Designing a minibinder against a Bacteroidota DUF6036 protein

The target was a DUF6036 domain-containing protein from Bacteroidota.

Target sequence: MDILDEGILNLWKNLHDYNVKYIMVGGFATNLHGFSRTTDDCDIWIEDTPANRNNLRTALEKNEGLDFSAVERMEFVPGWSSIQLQSGLSLDIMTYLKGFPQEAFENCYNQASEALLYDLTIRFLQLNHLIEAKKQTGRPKDLIDVIELEKIQKGNV

Starting binder sequence: SEEARARARLEAVIARIEDDFLADARAQYGDNPEIFARLRGSLERKFDVFREDPVKNLPVLLRMKFKPELQ

Computed backbone of the complex, before any changes:
């Protein structure tokens, strides 16, 4: 699925319009560093405050037309909190990464890489942080991603 | 009451969805009792939120999926 698909762009627009603090992570962040615009799912790491959860609720309600009040109080279990959006995109929401507790969010957010898609800015995990998060997670697919990300890191000499 | 019976039916639907998530968690992490126990506890707490208002929360819950790495 191309990130310029209208349904995916609506998600980014609503997250922006409702001031949701998030950082794109996971496979889509890997693809953005590798200059690929394709994804079937999207992983976001959010600031875990009552205000940001309310903003997320509002953005999702605008995007999907359903009552998302549960996101204000639910526990987001990484990999087990995936929401199928009307666009066909699978959205996974988390409040921490392995090795990156919520206390690390503000620093990672301020250093996040940015991609400009039309007039929308997408924040995604900075290359060094993404490599570290994948090493800490340590699944076989994450370690494969680290190999490719480290090639990109060396190429940015 | 009719209201109580309707709520019980919705709670049964939520419990079935929770059982499906727990079965998938056991399939993936059942060989590691400590990891599975933590995951089970986290999933049960998540579903407790959905049970607070089944009528309101069921449509969003039906959108939720497990994404196992091995599928």
């Amino acid at each position: 699925m191309d990130i310029l698909d209208e349904g995916i762009l609506n998600l980014w627009k609503n997250l922006h319009d409702y001031n949701v603090k998030y950082i794109m992570v996971g496979g889509f962040a890997t693809n953005l560093h590798g200059f690929s615009r394709t994804t079937d799912d999207c992983d976001i790491w959010i600031e875990d405050t009552p205000a940001n959860r309310n903003n997320l609720r509002t953005a999702l309600e605008k995007n999907e037309g359903l009552d998302f009040s549960a996101v204000e109080r639910m526990e987001f279990v990484p990999g087990w909190s995936s929401i199928q959006l009307q666009s066909g995109l699978s959205l996974d929401i988390m409040t921490y990464l392995k090795g990156f507790p919520q206390e690390a969010f503000e620093n990672c957010y301020n250093q996040a890489s940015e991609a400009l898609l039309y007039d929308l800015t997408i924040r995604f995990l900075q290359l060094n942080h993404l490599i570290e998060a994948k090493k800490q997670t340590g699944r076989p697919k994450d370690l494969i991603d680290v190999i490719e990300l480290e090639k990109i890191q060396k190429g940015n000499v | 009451s009719e209201e109580a019976r309707a709520r019980a039916r919705l709670e049964a639907v939520i419990a079935r969805i929770e059982d499906d998530f727990l079965a998938d968690a056991r399939a993936q992490y059942g060989d590691n009792p400590e990891i599975f126990a933590r995951l089970r506890g986290s999933l049960e707490r998540k579903f407790d939120v959905f049970r607070e208002d089944p009528v309101k929360n069921l449509p969003v819950l039906l959108r939720m999926k497990f994404k196992p790495e091995l599928q």

All structures and binding effects described here were computed, and only experiments could confirm them.

The first variant combined Leu39Met, Lys46Arg and Phe50Tyr in the binder's second helix and was disfavored by the calculation relative to the starting design, which remained the reference. Met39 still lay against the target's Trp80, and Arg46 added a hydrogen bond to the target's Ser81. However, Tyr50 lost the contact that phenylalanine had made with the target's Met74, as did the binder's Val49 and Met64. Poorer burial of that methionine may have been the cost, though no single mutation could be blamed.

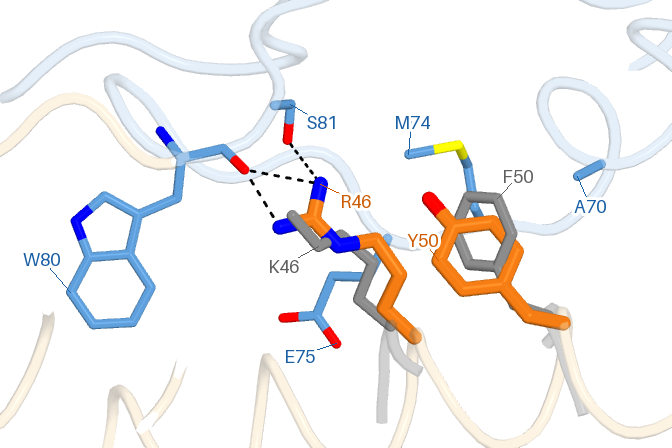
Lys46Arg and Phe50Tyr near the target's Ala70, Met74, Trp80 and Ser81, with old side chains in gray, new ones in orange and target residues in blue. Only one of the repeated predictions is pictured each time, with dashes for its possible hydrogen bonds; the description keeps to bonds found in a majority of the models.

Arg45Val, in the same helix, was disfavored. Arginine had formed a salt bridge with the target's Glu75, which the short, uncharged valine only grazed. This suggested that reach and positive charge were useful here.

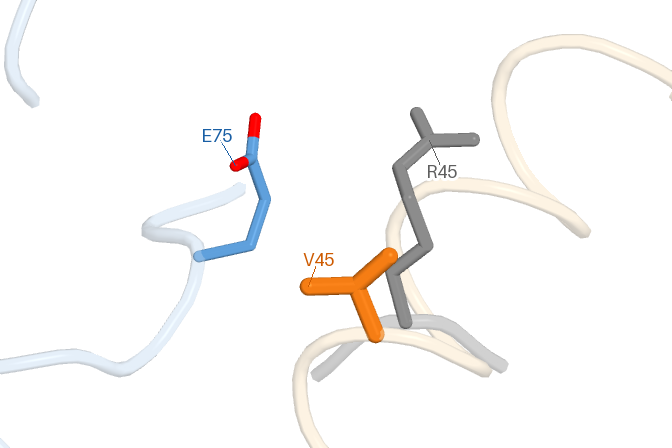
Arg45Val beside the target's Glu75.

Gln71Asn, at the binder's C-terminus, was favored and became the reference. Glutamine had made no lasting contact, and the shorter asparagine merely brushed the target's Arg139. The binder's Lys65 also settled against the target's Gln84, but it had done so in both disfavored variants too, so the contacts did not explain the gain.

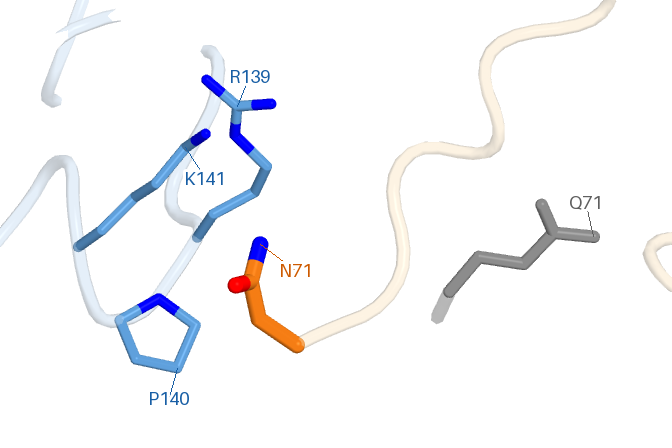
Gln71Asn near the target's Arg139, Pro140 and Lys141, with the old binder overlaid on the new pose.

Next came Leu39Lys, Met64Asn and Phe66Glu, which the calculation strongly disfavored. No reliable bound arrangement emerged. In the reference, Leu39 and the strand residue Phe66 had rested on the target's Trp80, while Met64, also in the strand, had touched the target's Met74, Ser81 and Ile83. Putting polar or charged groups at all three sites probably dismantled a hydrophobic core of the interface.

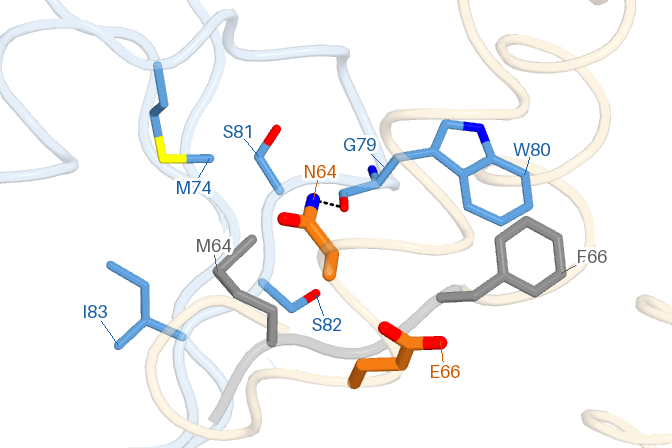
Met64Asn and Phe66Glu with the target's Met74, Trp80, Ser81 and Ile83.

The combination of Arg45Asn, Val60Ile and Arg63Tyr was strongly disfavored, and the model could not place it with confidence. The two arginines had formed salt bridges with the target's Glu75 and Glu64, respectively, which neither replacement could do. In the third helix, isoleucine also added bulk where Val60 had fitted against the target's Leu66 and Phe68. Lost charge pairing, crowding or both could have been responsible.

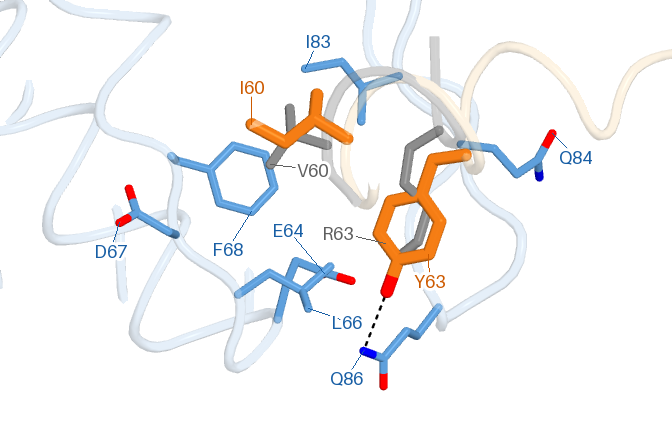
Arg63Tyr and Val60Ile near the target's Glu64, Leu66, Phe68 and Gln84.

Lys67Glu, in the binder's strand, was disfavored. Lysine had formed salt bridges with the target's Asp41, Asp43 and Asp92. Glutamate kept the backbone hydrogen bond to the target's Gly79 but brought a negative charge close to Asp41 and Asp92, presumably turning attraction into repulsion.

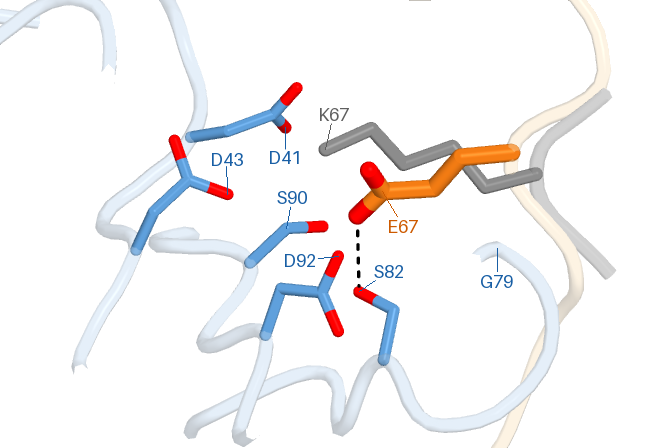
Lys67Glu with the target's Asp41, Asp43, Gly79 and Asp92.

The calculation's verdict on the binder's second helix was harder to interpret with Lys46Val, which was favored and joined Asn71 in the reference. Lysine had lain on the target's Met74 and hydrogen-bonded to its Ser81 and the backbone of its Trp80. Valine gave these up for a contact with the target's Glu75, and several contacts elsewhere disappeared. Sparing a charged group from partial burial might have helped, but the contacts alone did not account for the result.

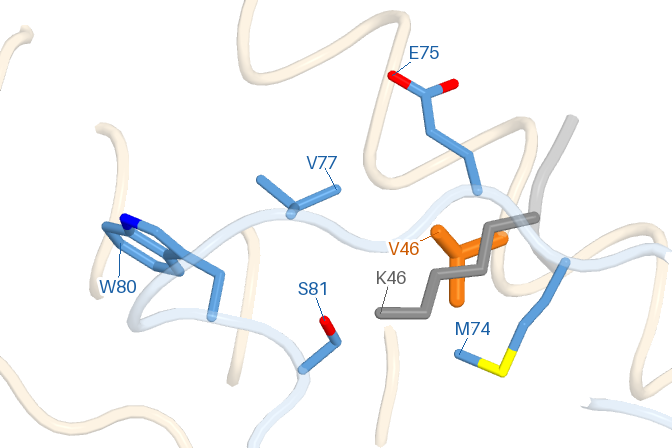
Lys46Val among the target's Met74, Glu75, Trp80 and Ser81.

Lys67His left the prediction essentially unchanged and was not kept. Histidine lost the salt bridge to the target's Asp41 and the hydrogen bond to its Ser90, while retaining the backbone bond to its Gly79 and contact with its Ser82 and Ser90. A full positive charge therefore seemed dispensable here, even though a negative one had been costly.

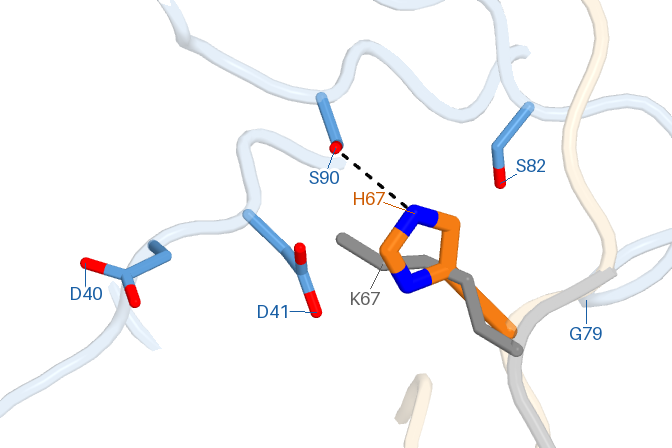
Lys67His near the target's Asp41, Gly79, Ser82 and Ser90.

Pro33Glu, in the second helix, was neither favored nor disfavored, and the reference stood. Neither proline nor glutamate engaged the target consistently, which fitted the lack of effect.

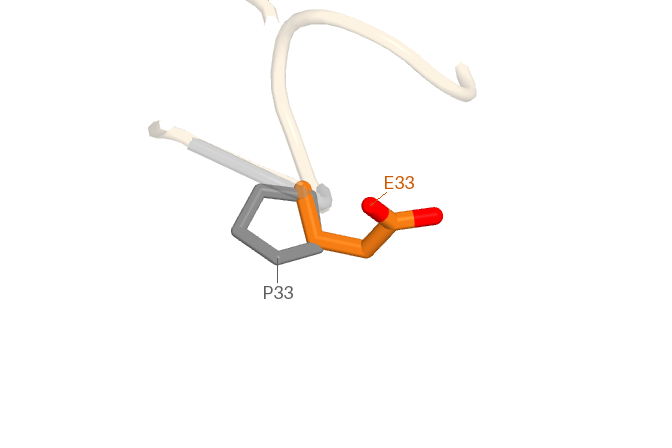
Pro33Glu, with no target residue near enough to be drawn.

Ile17Leu, Leu22Phe and Lys67His together made no appreciable difference and were set aside. Positions 17 and 22, in the first helix, had no steady contact with the target before or after. His67 replaced the salt bridge to the target's Asp41 with a hydrogen bond and kept the backbone link to its Gly79.

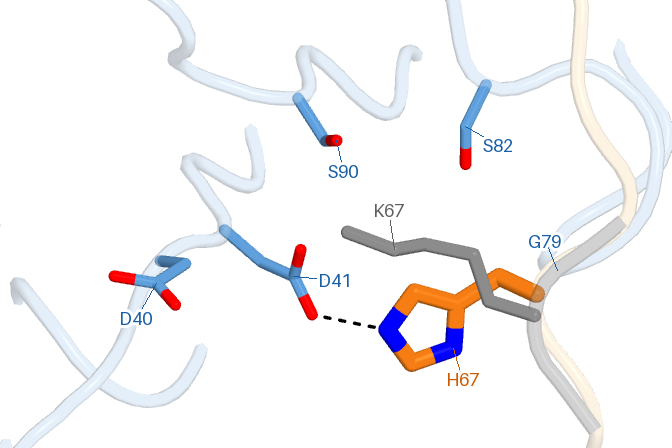
Lys67His with the target's Asp41, Gly79, Ser82 and Ser90.

A variant carrying Arg16Ser, Pro33Glu and Lys67His came out about level with the reference, which stayed in place. Positions 16 and 33 remained out of steady contact. His67 lost the salt bridge but preserved hydrogen bonds to the target's Gly79 and Ser90, and the binder's Lys56 regained one to the target's Ser69, with no evident net benefit.

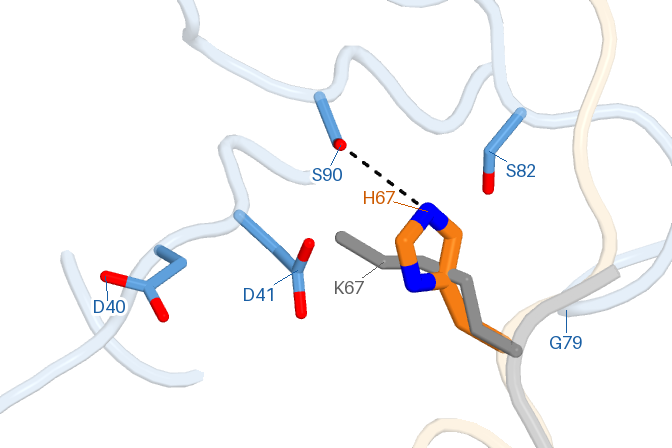
Lys67His beside the target's Asp41, Gly79 and Ser90.

Leu39Lys, Ser42Asp and Glu52Gln, all in the second helix, were disfavored as a set. Lys39 left the target's Trp80 and hydrogen-bonded to the backbone of its Pro78. Asp42 placed a negative charge beside the target's Glu75, where serine had made a hydrogen bond, and Gln52 reduced a salt bridge with the target's Arg73 to a hydrogen bond. Each was a plausible liability. Because this variant could still be modelled on the target, Leu39Lys alone was unlikely to explain the earlier collapse with Met64Asn and Phe66Glu.

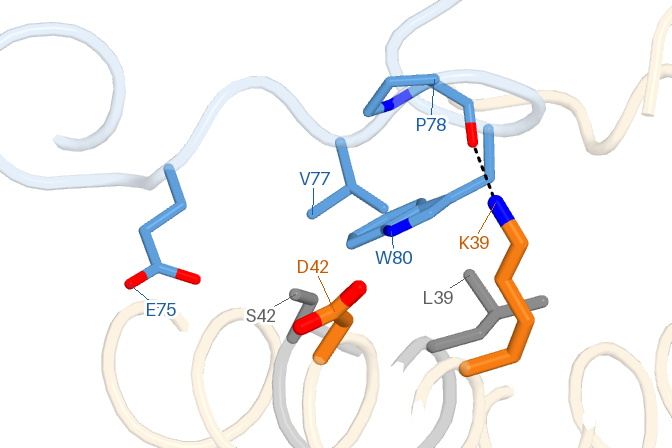
Ser42Asp and Leu39Lys near the target's Glu75, Val77, Pro78 and Trp80.

Leu22Phe, Phe36Ile and Lys67His were favored by the calculation, and all three entered the reference. Positions 22 and 36 made no steady target contact, yet the binder shifted. His67 now lay against the target's Trp80, paired with its backbone and hydrogen-bonded to the target's Ser82. The binder's Phe21, Asp24 and Ala25 left Trp80, while its Leu39 reached the target's Pro78 and its Val46 reached Met74. Since the other two mutations had appeared together in a neutral variant, Phe36Ile may have enabled the shift by repacking the binder, but it was never tested alone.

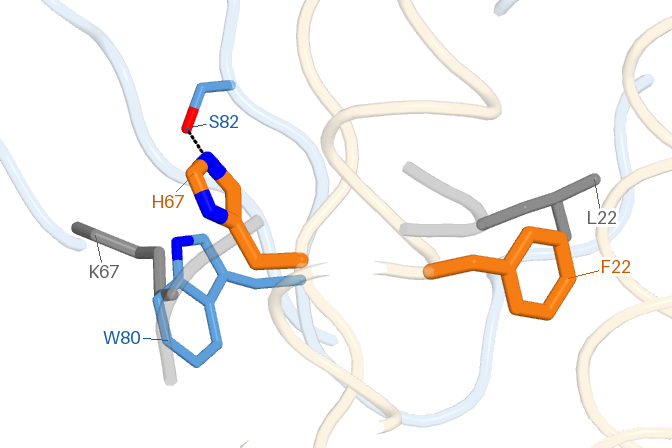
Lys67His and Leu22Phe with the target's Trp80 and Ser82, the old binder overlaid on the new pose.

The reversal His67Lys was disfavored. Lysine kept the backbone bond to the target's Trp80 but lost the packing against it and the hydrogen bond to the target's Ser82. The binder's Phe21 and Leu39 returned to Trp80. This single mutation showed that histidine, previously neutral, contributed in the new setting, perhaps because its ring suited the neighboring tryptophan.

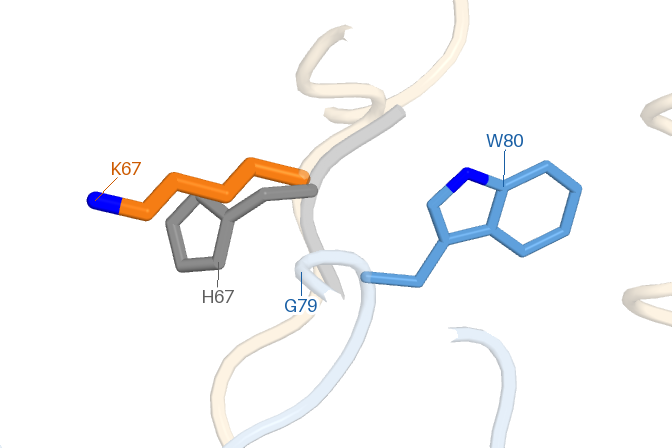
His67Lys near the target's Gly79 and Trp80, with the old binder overlaid on the new pose.

Pro59Leu, Val60Asn and Leu70Gln were strongly disfavored. Leu59 still touched the target's Leu66, but Asn60 lost that contact and hydrogen-bonded to the target's backbone at Asp67, Ser69 and Ala70. In the binder's tail, Gln70 gave up leucine's contact with the target's Pro78 and a backbone bond to its Lys98. The new hydrogen bonds apparently could not repay the lost hydrophobic packing, although the mutations were not separated.

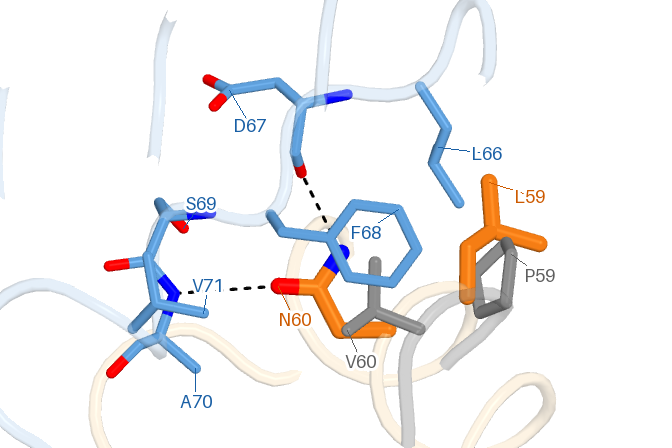
Val60Asn and Pro59Leu along the target's Leu66, Asp67, Phe68, Ser69 and Ala70.

Lys56Met, in the third helix, was disfavored. Methionine still lay against the target's Asp67 but could not reproduce the hydrogen bond to its Ser69, and it removed a positive charge near that aspartate. As in the preceding two variants, the binder's Leu39 and Val46 lost touch with the target's Pro78 and Met74, suggesting that the shifted arrangement was easily disturbed.

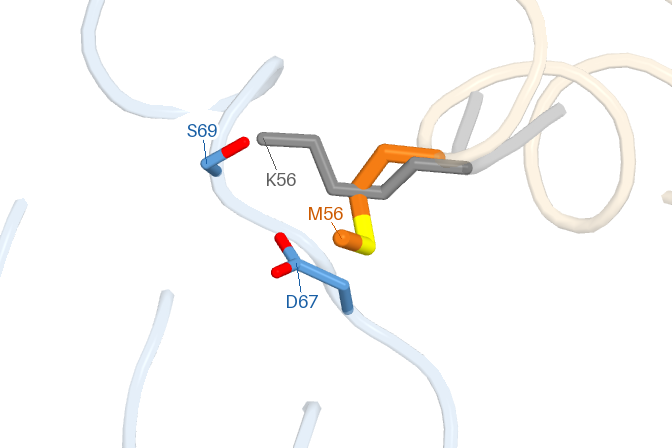
Lys56Met beside the target's Asp67 and Ser69.

The best design overall thus carried Leu22Phe, Phe36Ile, Lys46Val, Lys67His and Gln71Asn. It was strongly favored over the start, and its interface was predicted with confidence.

Final binder sequence: SEEARARARLEAVIARIEDDFFADARAQYGDNPEIIARLRGSLERVFDVFREDPVKNLPVLLRMKFHPELN

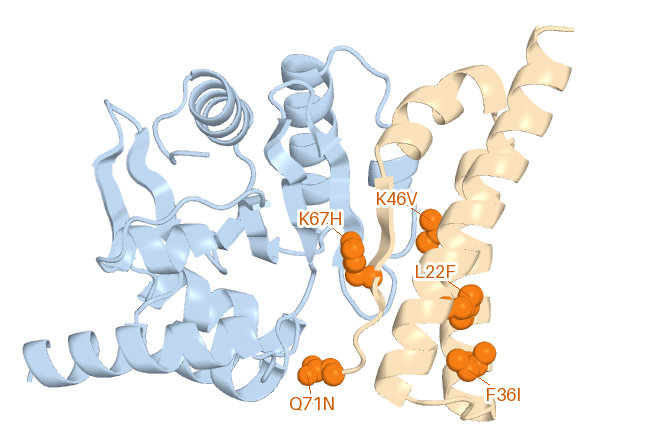
The final complex, with the target in pale blue, the binder in pale orange and side chains that differ from the start as orange spheres.

Taken together, the predictions favored a hydrophobic center, with the binder's Val46, Phe50, Met64 and Phe66 around the target's Met74, its Pro59 and Val60 on the target's Leu66, and its Leu39 and Leu70 on the target's Pro78. Variants with polar replacements at binder positions 39, 50, 60, 64, 66 or 70 fared worse, though always with several mutations at once. The binder's strand paired with the target's backbone at Trp80 and Ser82, where histidine was preferred to lysine at position 67 once positions 22 and 36 had changed.

Around this center, the predictions favored complementary charges and hydrogen bonds: the binder's Arg45 with the target's Glu75, and likewise Arg63 with Glu64, Glu52 with Arg73, and Lys56 with Ser69 beside Asp67. Single mutations supported Arg45 and Lys56 most directly. The changes to avoid were nonpolar substitutes at those two positions and acidic side chains facing the target's acidic residues, at binder position 67 and probably at 42.